# Mutating a minibinder against a TlpA family reductase

A tryptophan in a loop, next to a cysteine, marks this site on a bacterial TlpA family protein disulfide reductase. Beside it lie a helix bearing valine, proline and lysines, and another loop with more positive charge.

Target sequence: MKLTSLLVILLAAAPLRAQTAAPDFTLPDLDGQNYKLSENFGKGPILINFWATWCVPCHAEMKKLKELHEQYQPKGLTILSVSIDDPKTVSKVKGFVNSNRYPFKFLLDTNLEVFKRYHGVNPPLSVLLDKAGRIVFTHMGYRKGDEKKLAKELAKLVP

Starting binder, 75 residues: SRQEENMRRVKEAIRVVWEERKRYSLKEIGAWLLDRLDEIVGPTDDTDDLYDIMERFLEILAAGKGDEAFERLLA

Folding the sequences together gives this model.
Amino acid sequence: MKLTSLLVILLAAAPLRAQTAAPDFTLPDLDGQNYKLSENFGKGPILINFWATWCVPCHAEMKKLKELHEQYQPKGLTILSVSIDDPKTVSKVKGFVNSNRYPFKFLLDTNLEVFKRYHGVNPPLSVLLDKAGRIVFTHMGYRKGDEKKLAKELAKLVP
Amino acid sequence: SRQEENMRRVKEAIRVVWEERKRYSLKEIGAWLLDRLDEIVGPTDDTDDLYDIMERFLEILAAGKGDEAFERLLA
């Protein structure tokens, strides 16, 4: 009986396995200025959203992410919108941003290096980080209502 | 209503793509449909159902489904 009680205490220390450090990266923004992910920890949660100009569900998701930004940006949320458009379509990203005026930080991953590092297969891919840069939630694809799952996890990360 | 007219126009665009679907990639079709949607909707229009039907259409194309699935989508 005493040995089983000690084993339960040791096992109770193991449930924090969901907190994997996010792969670091440096990507250019639309003006060619570099953004390094790890230099921006400590400011609040970070949502990384991989998308493309040709991706229909990505556009539907962005409209919902704008709502989350309005609610959570005052609480420290940063949304990094990472385009995976290749050299043939990357010119459309700036036009899209200018036309839609989403309040996100837009970054370019034209060679798919960061998307692959995050194990992306098809956009959209959403990766939520805590302020220490640990991955706390990952979601592939988008269907109407999926933003509620993200909002639930995001609420745990803010005061 | 404006929402009904927007849906009618999106369904018309989808029907145009259906006829030419073998000539284009899913990426090209997605980009084309998004351009058409931008021409159809105004800045305050509700787009949720319009995105939904476009995504369901792309799923039909990706799965290689035929006329029965297509006609059910547009019904």

Nothing here is measured: all structures and effects on binding are computed predictions. Each round mutates the current lead, meaning the best binder so far. Residues belong to the binder unless identified as the target's.

## Round 1: Y51->W and E59->H

On helix 3, Y51 lies against target H59, A60 and K63, while E59 forms a salt bridge with target R143. How do tryptophan and histidine here affect the bound state?

It is predicted to be greatly destabilised, so the starting design stays. No reliable pose emerges. The larger ring may fit poorly, and histidine gives up the negative charge, but their effects cannot be separated.

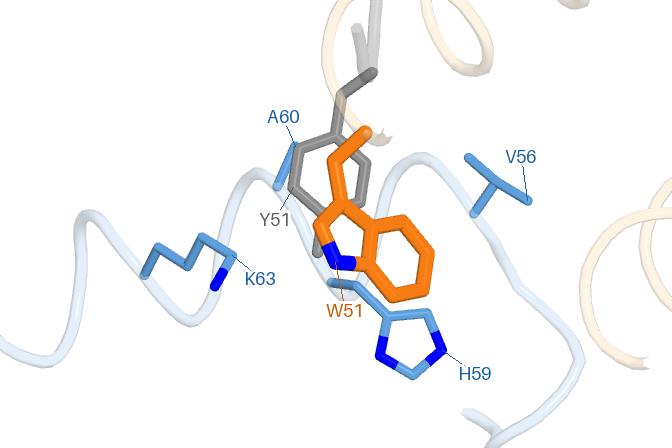
Y51->W beside target H59, A60 and K63, with the old side chain gray, the new one orange and target residues blue. The close-ups each come from a single predicted structure, whose polar contacts are dashed; a bond that most other predictions lack is treated as absent in the text.

## Round 2: L58->M and D67->R

L58 on helix 3 touches target V56, while D67 on helix 4 has no lasting target contact. What happens to binding with methionine and arginine?

Predicted binding improves, and this variant becomes the current lead. M58 still meets target V56, R67 makes no steady contact, and D48 loses its salt bridge to target K144. Flexible methionine might fit the valine better, but the contacts do not explain the gain.

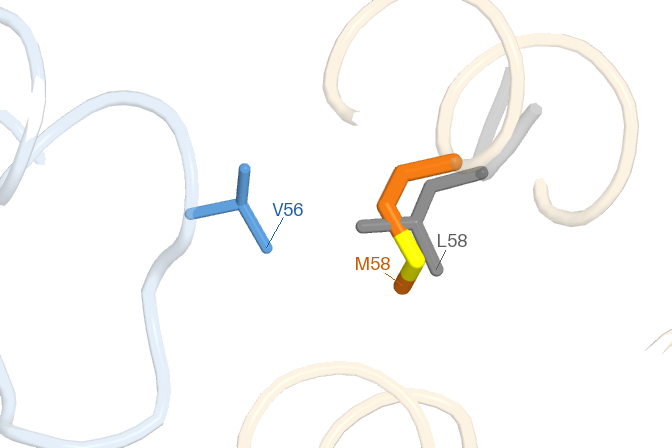
L58->M next to target V56.

## Round 3: K27->I and G30->L

On helix 2, K27 rests against target W54, and G30 grazes target W54 and V56. Do isoleucine and leucine favour or disfavour complex formation?

It is strongly disfavoured in the prediction, and the current lead stands. The binder cannot be placed with confidence. Glycine may allow a close approach that leucine blocks, though losing the lysine could also matter.

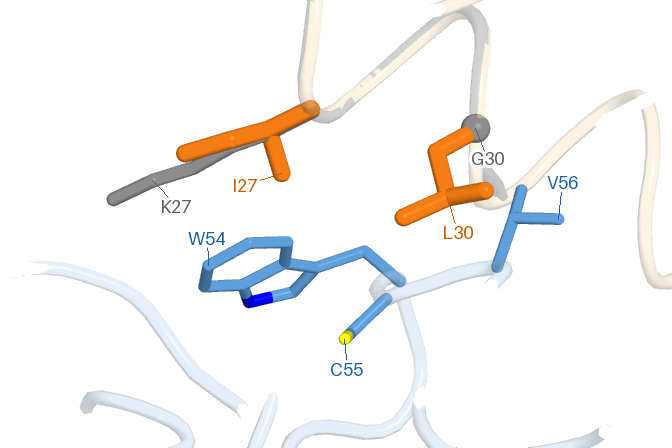
K27->I and G30->L, overlaid on the earlier pose, near target W54, C55 and V56.

## Round 4: V17->A and R56->D

Neither V17 on helix 1 nor R56 on helix 3 contacts the target consistently. With alanine and aspartate, does the variant bind more tightly or more loosely than the current lead?

It is predicted to bind more tightly, and both mutations carry forward. D56 forms a salt bridge with target R143, and the bridge from D48 to target K144 returns. Reversing a positive charge near an arginine plausibly turns repulsion into attraction, although A17 may contribute too.

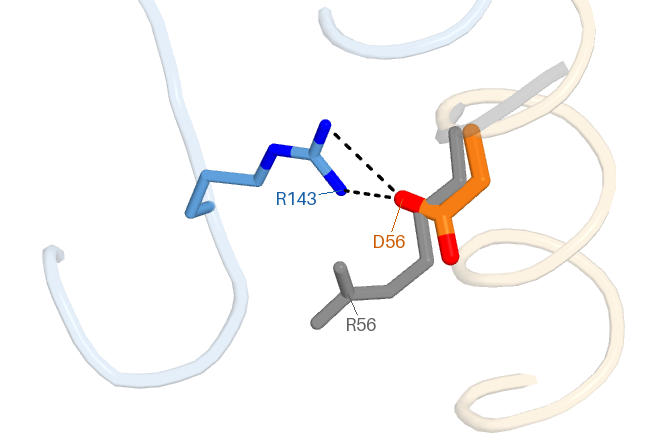
R56->D beside target R143.

## Round 5: A31->I and Y51->G

A31 on helix 2 touches target W54, and Y51 covers target H59, A60 and K63. What is the impact of isoleucine and glycine on the bound state?

The modelled bound state is severely destabilised, and neither mutation is kept. There is no dependable pose to inspect. Glycine removes the aromatic surface and tends to loosen helices, while isoleucine may crowd the tryptophan.

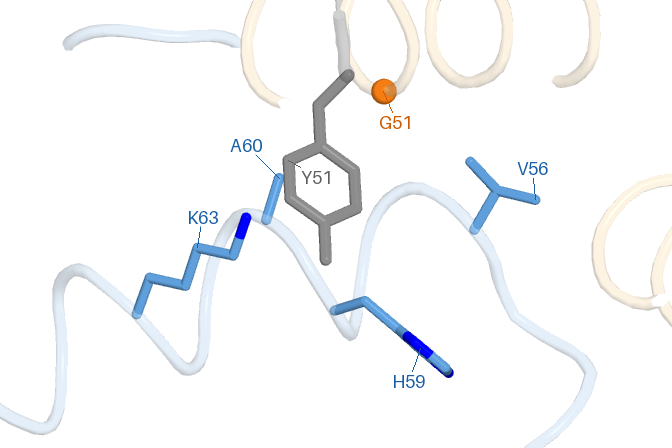
Y51->G with target V56, H59, A60 and K63.

## Round 6: A31->K and L34->V

A31 meets target W54, while L34, a turn along helix 2, reaches target W54, V56 and H59. What happens to binding if we choose lysine and valine?

Predicted binding gets much weaker, leaving the current lead in place. No convincing complex forms. Lysine may be too large for alanine's spot, and valine too short to replace leucine.

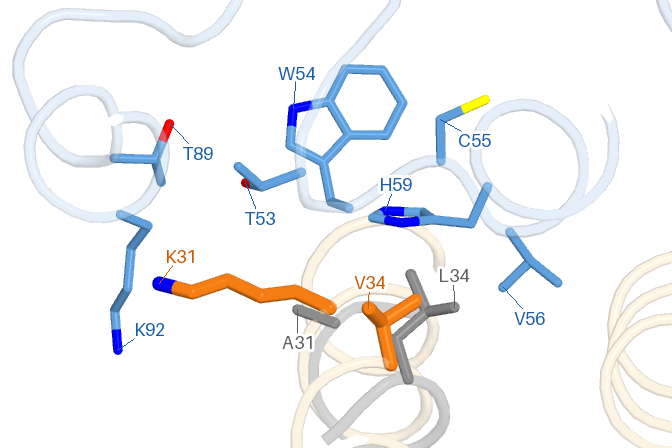
A31->K and L34->V near target W54, V56, H59 and K92.

## Round 7: G30->P and L34->Y

G30 just brushes target W54 and V56, and L34 sits against both, as well as target H59. Is complex formation favoured by proline and tyrosine?

It is computed to be heavily disfavoured, and the pair is dropped. The binder's placement is uncertain. Proline lacks a backbone hydrogen bond donor and could distort helix 2, while tyrosine could overfill leucine's space.

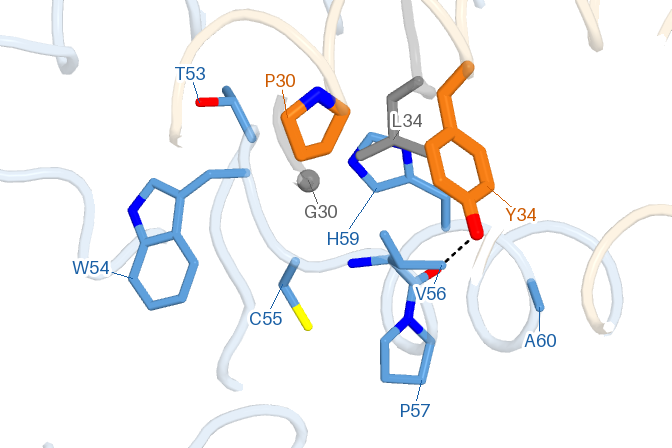
G30->P and L34->Y alongside target W54, V56 and H59.

## Round 8: G30->V and Y51->I

G30 skims target W54 and V56, while Y51 leans on target H59, A60 and K63. Do valine and isoleucine make binding tighter or looser?

The prediction is far looser, so the current lead remains. No trustworthy pose results. Both new side chains branch close to the backbone, which may obstruct the approach at position 30 and poorly imitate a flat ring at 51.

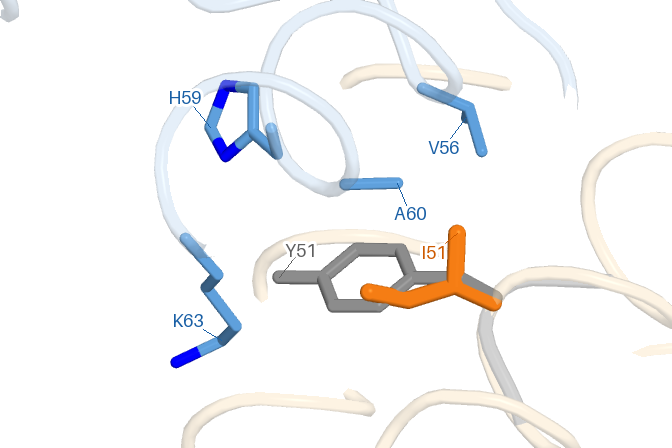
Y51->I, superimposed on the earlier pose, with target H59, A60 and K63.

## Round 9: D48->Y

D48 on helix 3 forms salt bridges with target K64 and K144, and also rests against the latter. How does tyrosine affect the bound state?

It is sharply destabilised in the model, and the mutation is set aside. Y48 touches target A60, K64 and K144 but forms no salt bridges. T47 also loses contact with target K63, and E55 its bridge to target R143. Packing apparently cannot replace charge pairing between these lysines.

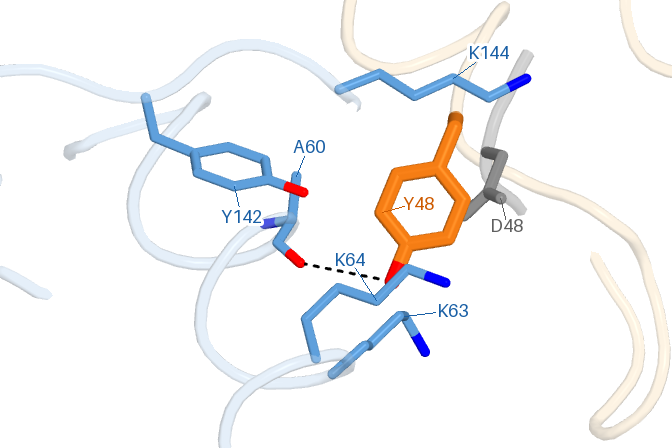
D48->Y among target A60, K64 and K144.

## Round 10: G30->Y and E55->D

G30 lightly touches target W54 and V56. E55 on helix 3 lies against target P57 and R143, pairing with the arginine's charge. What becomes of binding with tyrosine and aspartate?

It is expected to weaken greatly, and the current lead is unchanged. The model offers no firm pose. A ring may not fit where glycine sat, and aspartate keeps the charge but shortens the reach.

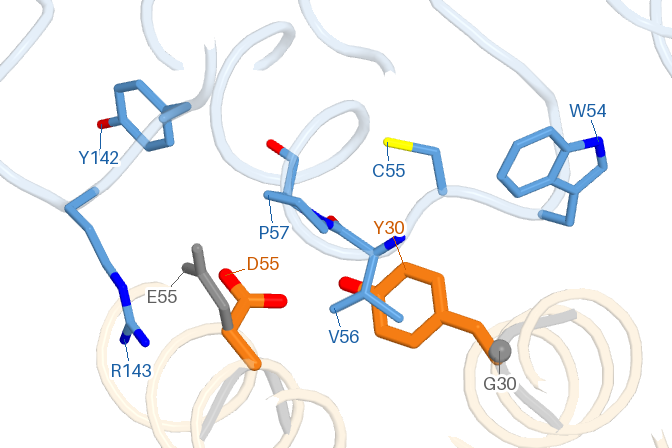
G30->Y and E55->D, laid over the earlier pose, near target W54, V56, P57 and R143.

## Round 11: D48->E and Y51->H

D48 pairs with target K64 and K144, and Y51 contacts target H59, A60 and K63. Do glutamate and histidine favour or disfavour the complex?

They are predicted to disfavour it strongly, and neither is retained. The bound arrangement is unresolved. Both changes look conservative, but a longer acid and a smaller, more polar ring may each spoil the fit.

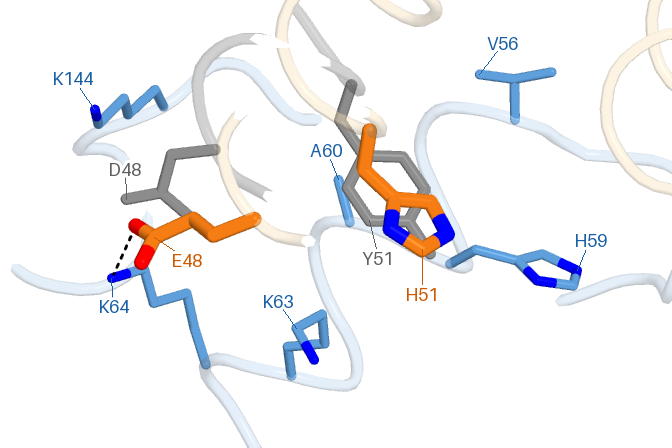
D48->E and Y51->H with target H59, A60, K63, K64 and K144.

## Round 12: L34->F and E59->V

L34 nestles against target W54, V56 and H59, while E59 bridges to target R143. With phenylalanine and valine, is the target held more tightly or more loosely?

Much more loosely, by prediction, so the current lead stays. No clear binding mode appears. Phenylalanine may be too bulky despite being hydrophobic, and valine cannot form a salt bridge. Either could be responsible.

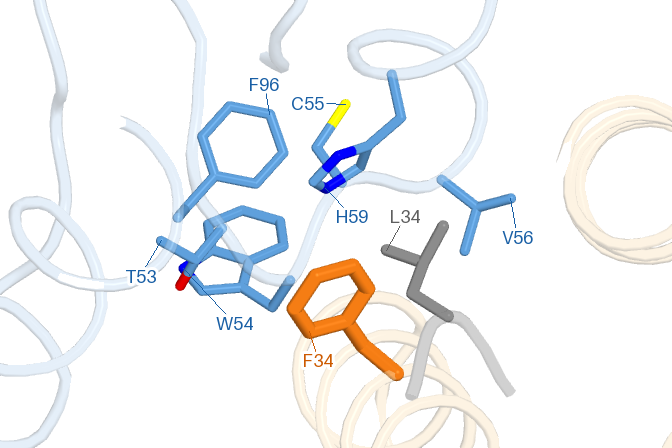
L34->F near target W54, V56, H59 and F96.

## Round 13: M54->W

M54 on the binder's helix 3 presses against target V56. What does tryptophan here do to the bound state?

The computed bound state is greatly destabilised, and the mutation is discarded. This change alone leaves no reliable pose, suggesting that the space beside target V56 accepts a slender, flexible chain but not a rigid double ring.

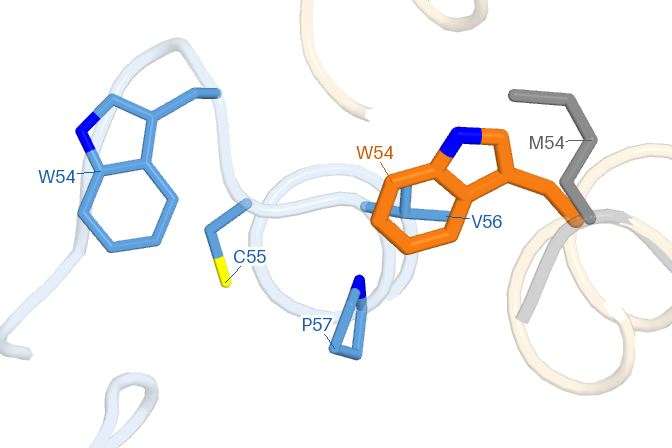
Binder M54->W, overlaid on the earlier pose, beside target W54, V56 and P57.

## Round 14: T47->I

T47 on helix 3 touches target K63. What happens to binding if we go with isoleucine?

Predicted binding gets much weaker, so threonine stays. I47 still touches target K63, while E55 loses its salt bridge to target R143. These contacts hardly explain so large a drop. Threonine's hydroxyl might help stabilise this end of the helix.

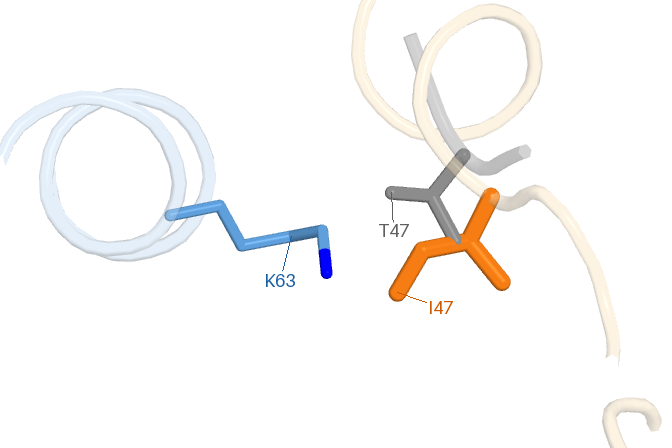
T47->I next to target K63.

## Round 15: D48->E

D48 bridges to target K64 and K144 and lies against the latter. Is complex formation favoured or disfavoured by glutamate alone?

It is disfavoured in the prediction, and aspartate is retained. E48 keeps the same contacts, so the cost may lie in geometry or added flexibility. The drop is smaller than in round 11, suggesting that Y51->H adds harm there.

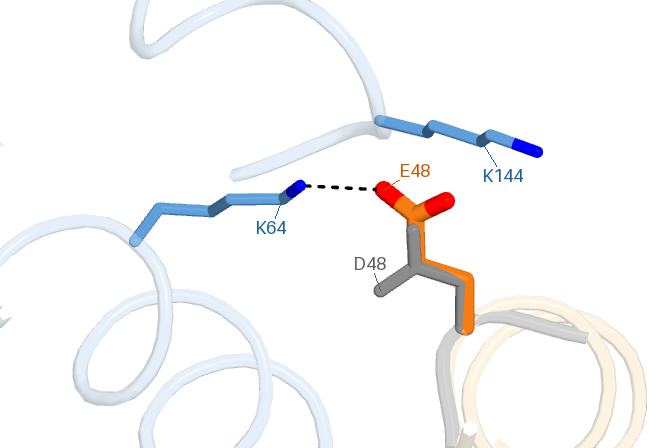
D48->E with target K64 and K144.

## Round 16: L34->V and Y51->H

L34 contacts target W54, V56 and H59, and Y51 meets target H59, A60 and K63. Does the variant with valine and histidine bind more tightly or more loosely?

It is modelled to bind far more loosely, and the current lead holds. No credible pose is found. Shrinking both side chains may leave a gap around target H59, though neither mutation is tested alone.

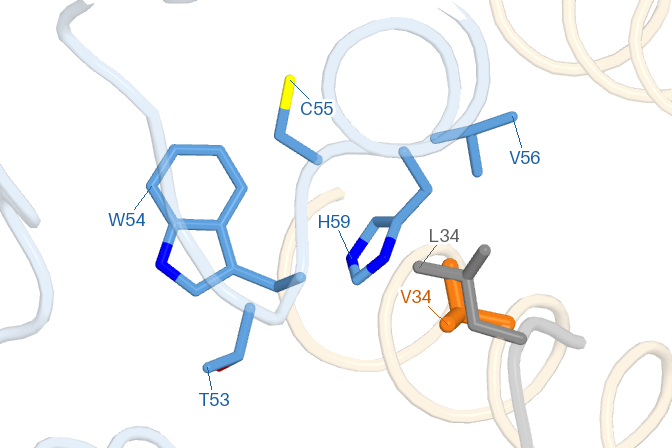
L34->V beside target W54, V56 and H59.

## Round 17: A31->I

The methyl group of A31 sits against target W54. How would you characterise the effect of isoleucine alone on the bound state?

It is predicted to be destabilised, though less than in round 5, and alanine stays. I31 touches target W54 and K92. However, L34 loses target W54, T47 loses target K63, and E55 no longer bridges to target R143. The added bulk probably shifts the binder out of position.

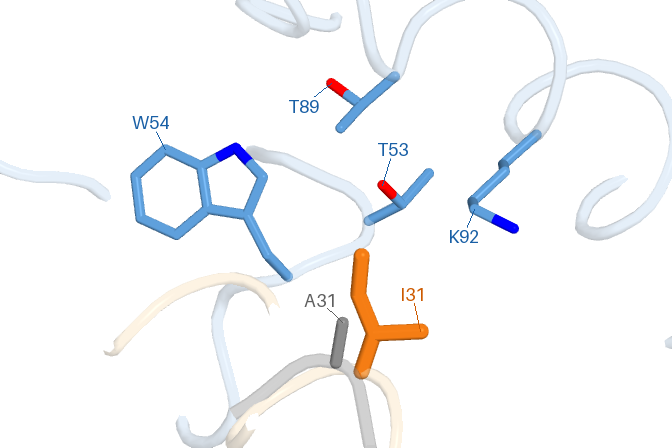
A31->I near target W54 and K92.

## Round 18: E55->I

E55 rests on target P57 and R143 and forms a salt bridge with the latter. What happens to binding with isoleucine?

Predicted binding improves, and this variant becomes the current lead. I55 lies against both residues without the salt bridge. A hydrophobic side chain probably suits the proline ring and the arginine's carbon chain, while D56 and E59 still pair with its charge. This also cautions against blaming earlier drops on the lost E55 bridge alone.

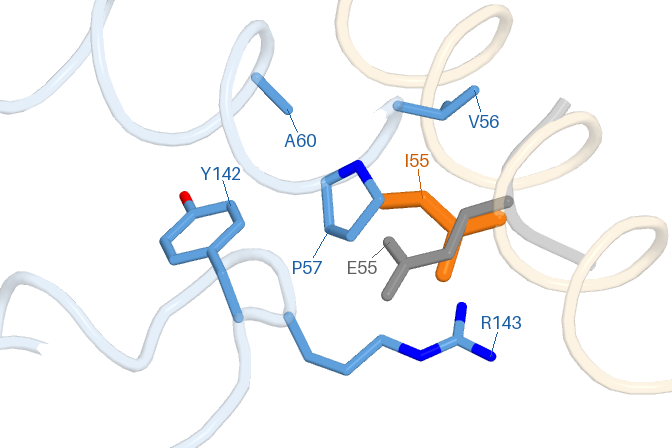
E55->I beside target P57 and R143.

## What this target wants from a binder

The best design carries V17->A, E55->I, R56->D, L58->M and D67->R. It has a confidently modelled interface and is predicted to bind far better than the start. Of these mutations, only E55->I is tested alone.

Final sequence: SRQEENMRRVKEAIRVAWEERKRYSLKEIGAWLLDRLDEIVGPTDDTDDLYDIMIDFMEILAAGKGREAFERLLA

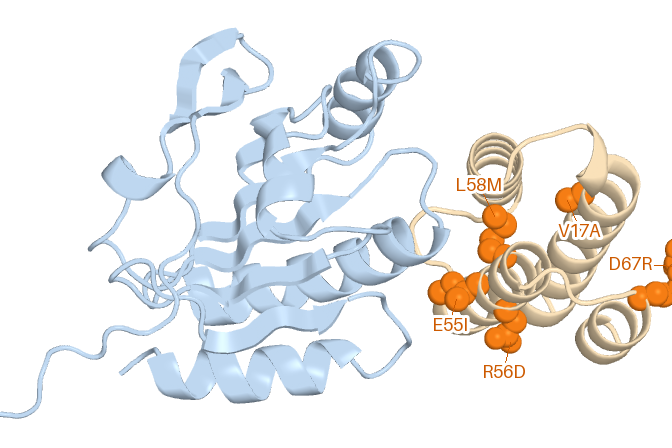
The final complex, with the target pale blue, the binder pale orange and side chains that differ from the start as orange spheres.

The predictions favour a snug, largely nonpolar surface over target W54, V56 and P57. On helix 2, K27, small A31 and medium-sized L34 meet the tryptophan, with G30 close by. Helix 3 supplies flexible methionines at 54 and 58 for the valine, isoleucine at 55 for the proline, and the ring of Y51 across target H59, A60 and K63, with T47 alongside.

Around this patch, the predictions favour acids facing the target's positive charges: short D48 for target K64 and K144, and D56 and E59 for target R143.

They argue against extra bulk at binder positions 31 and 54, isoleucine at 47, and glutamate or tyrosine at 48. Every variant altering G30, L34 or Y51 also fares far worse, so keeping them is prudent, although those changes always come paired with another mutation.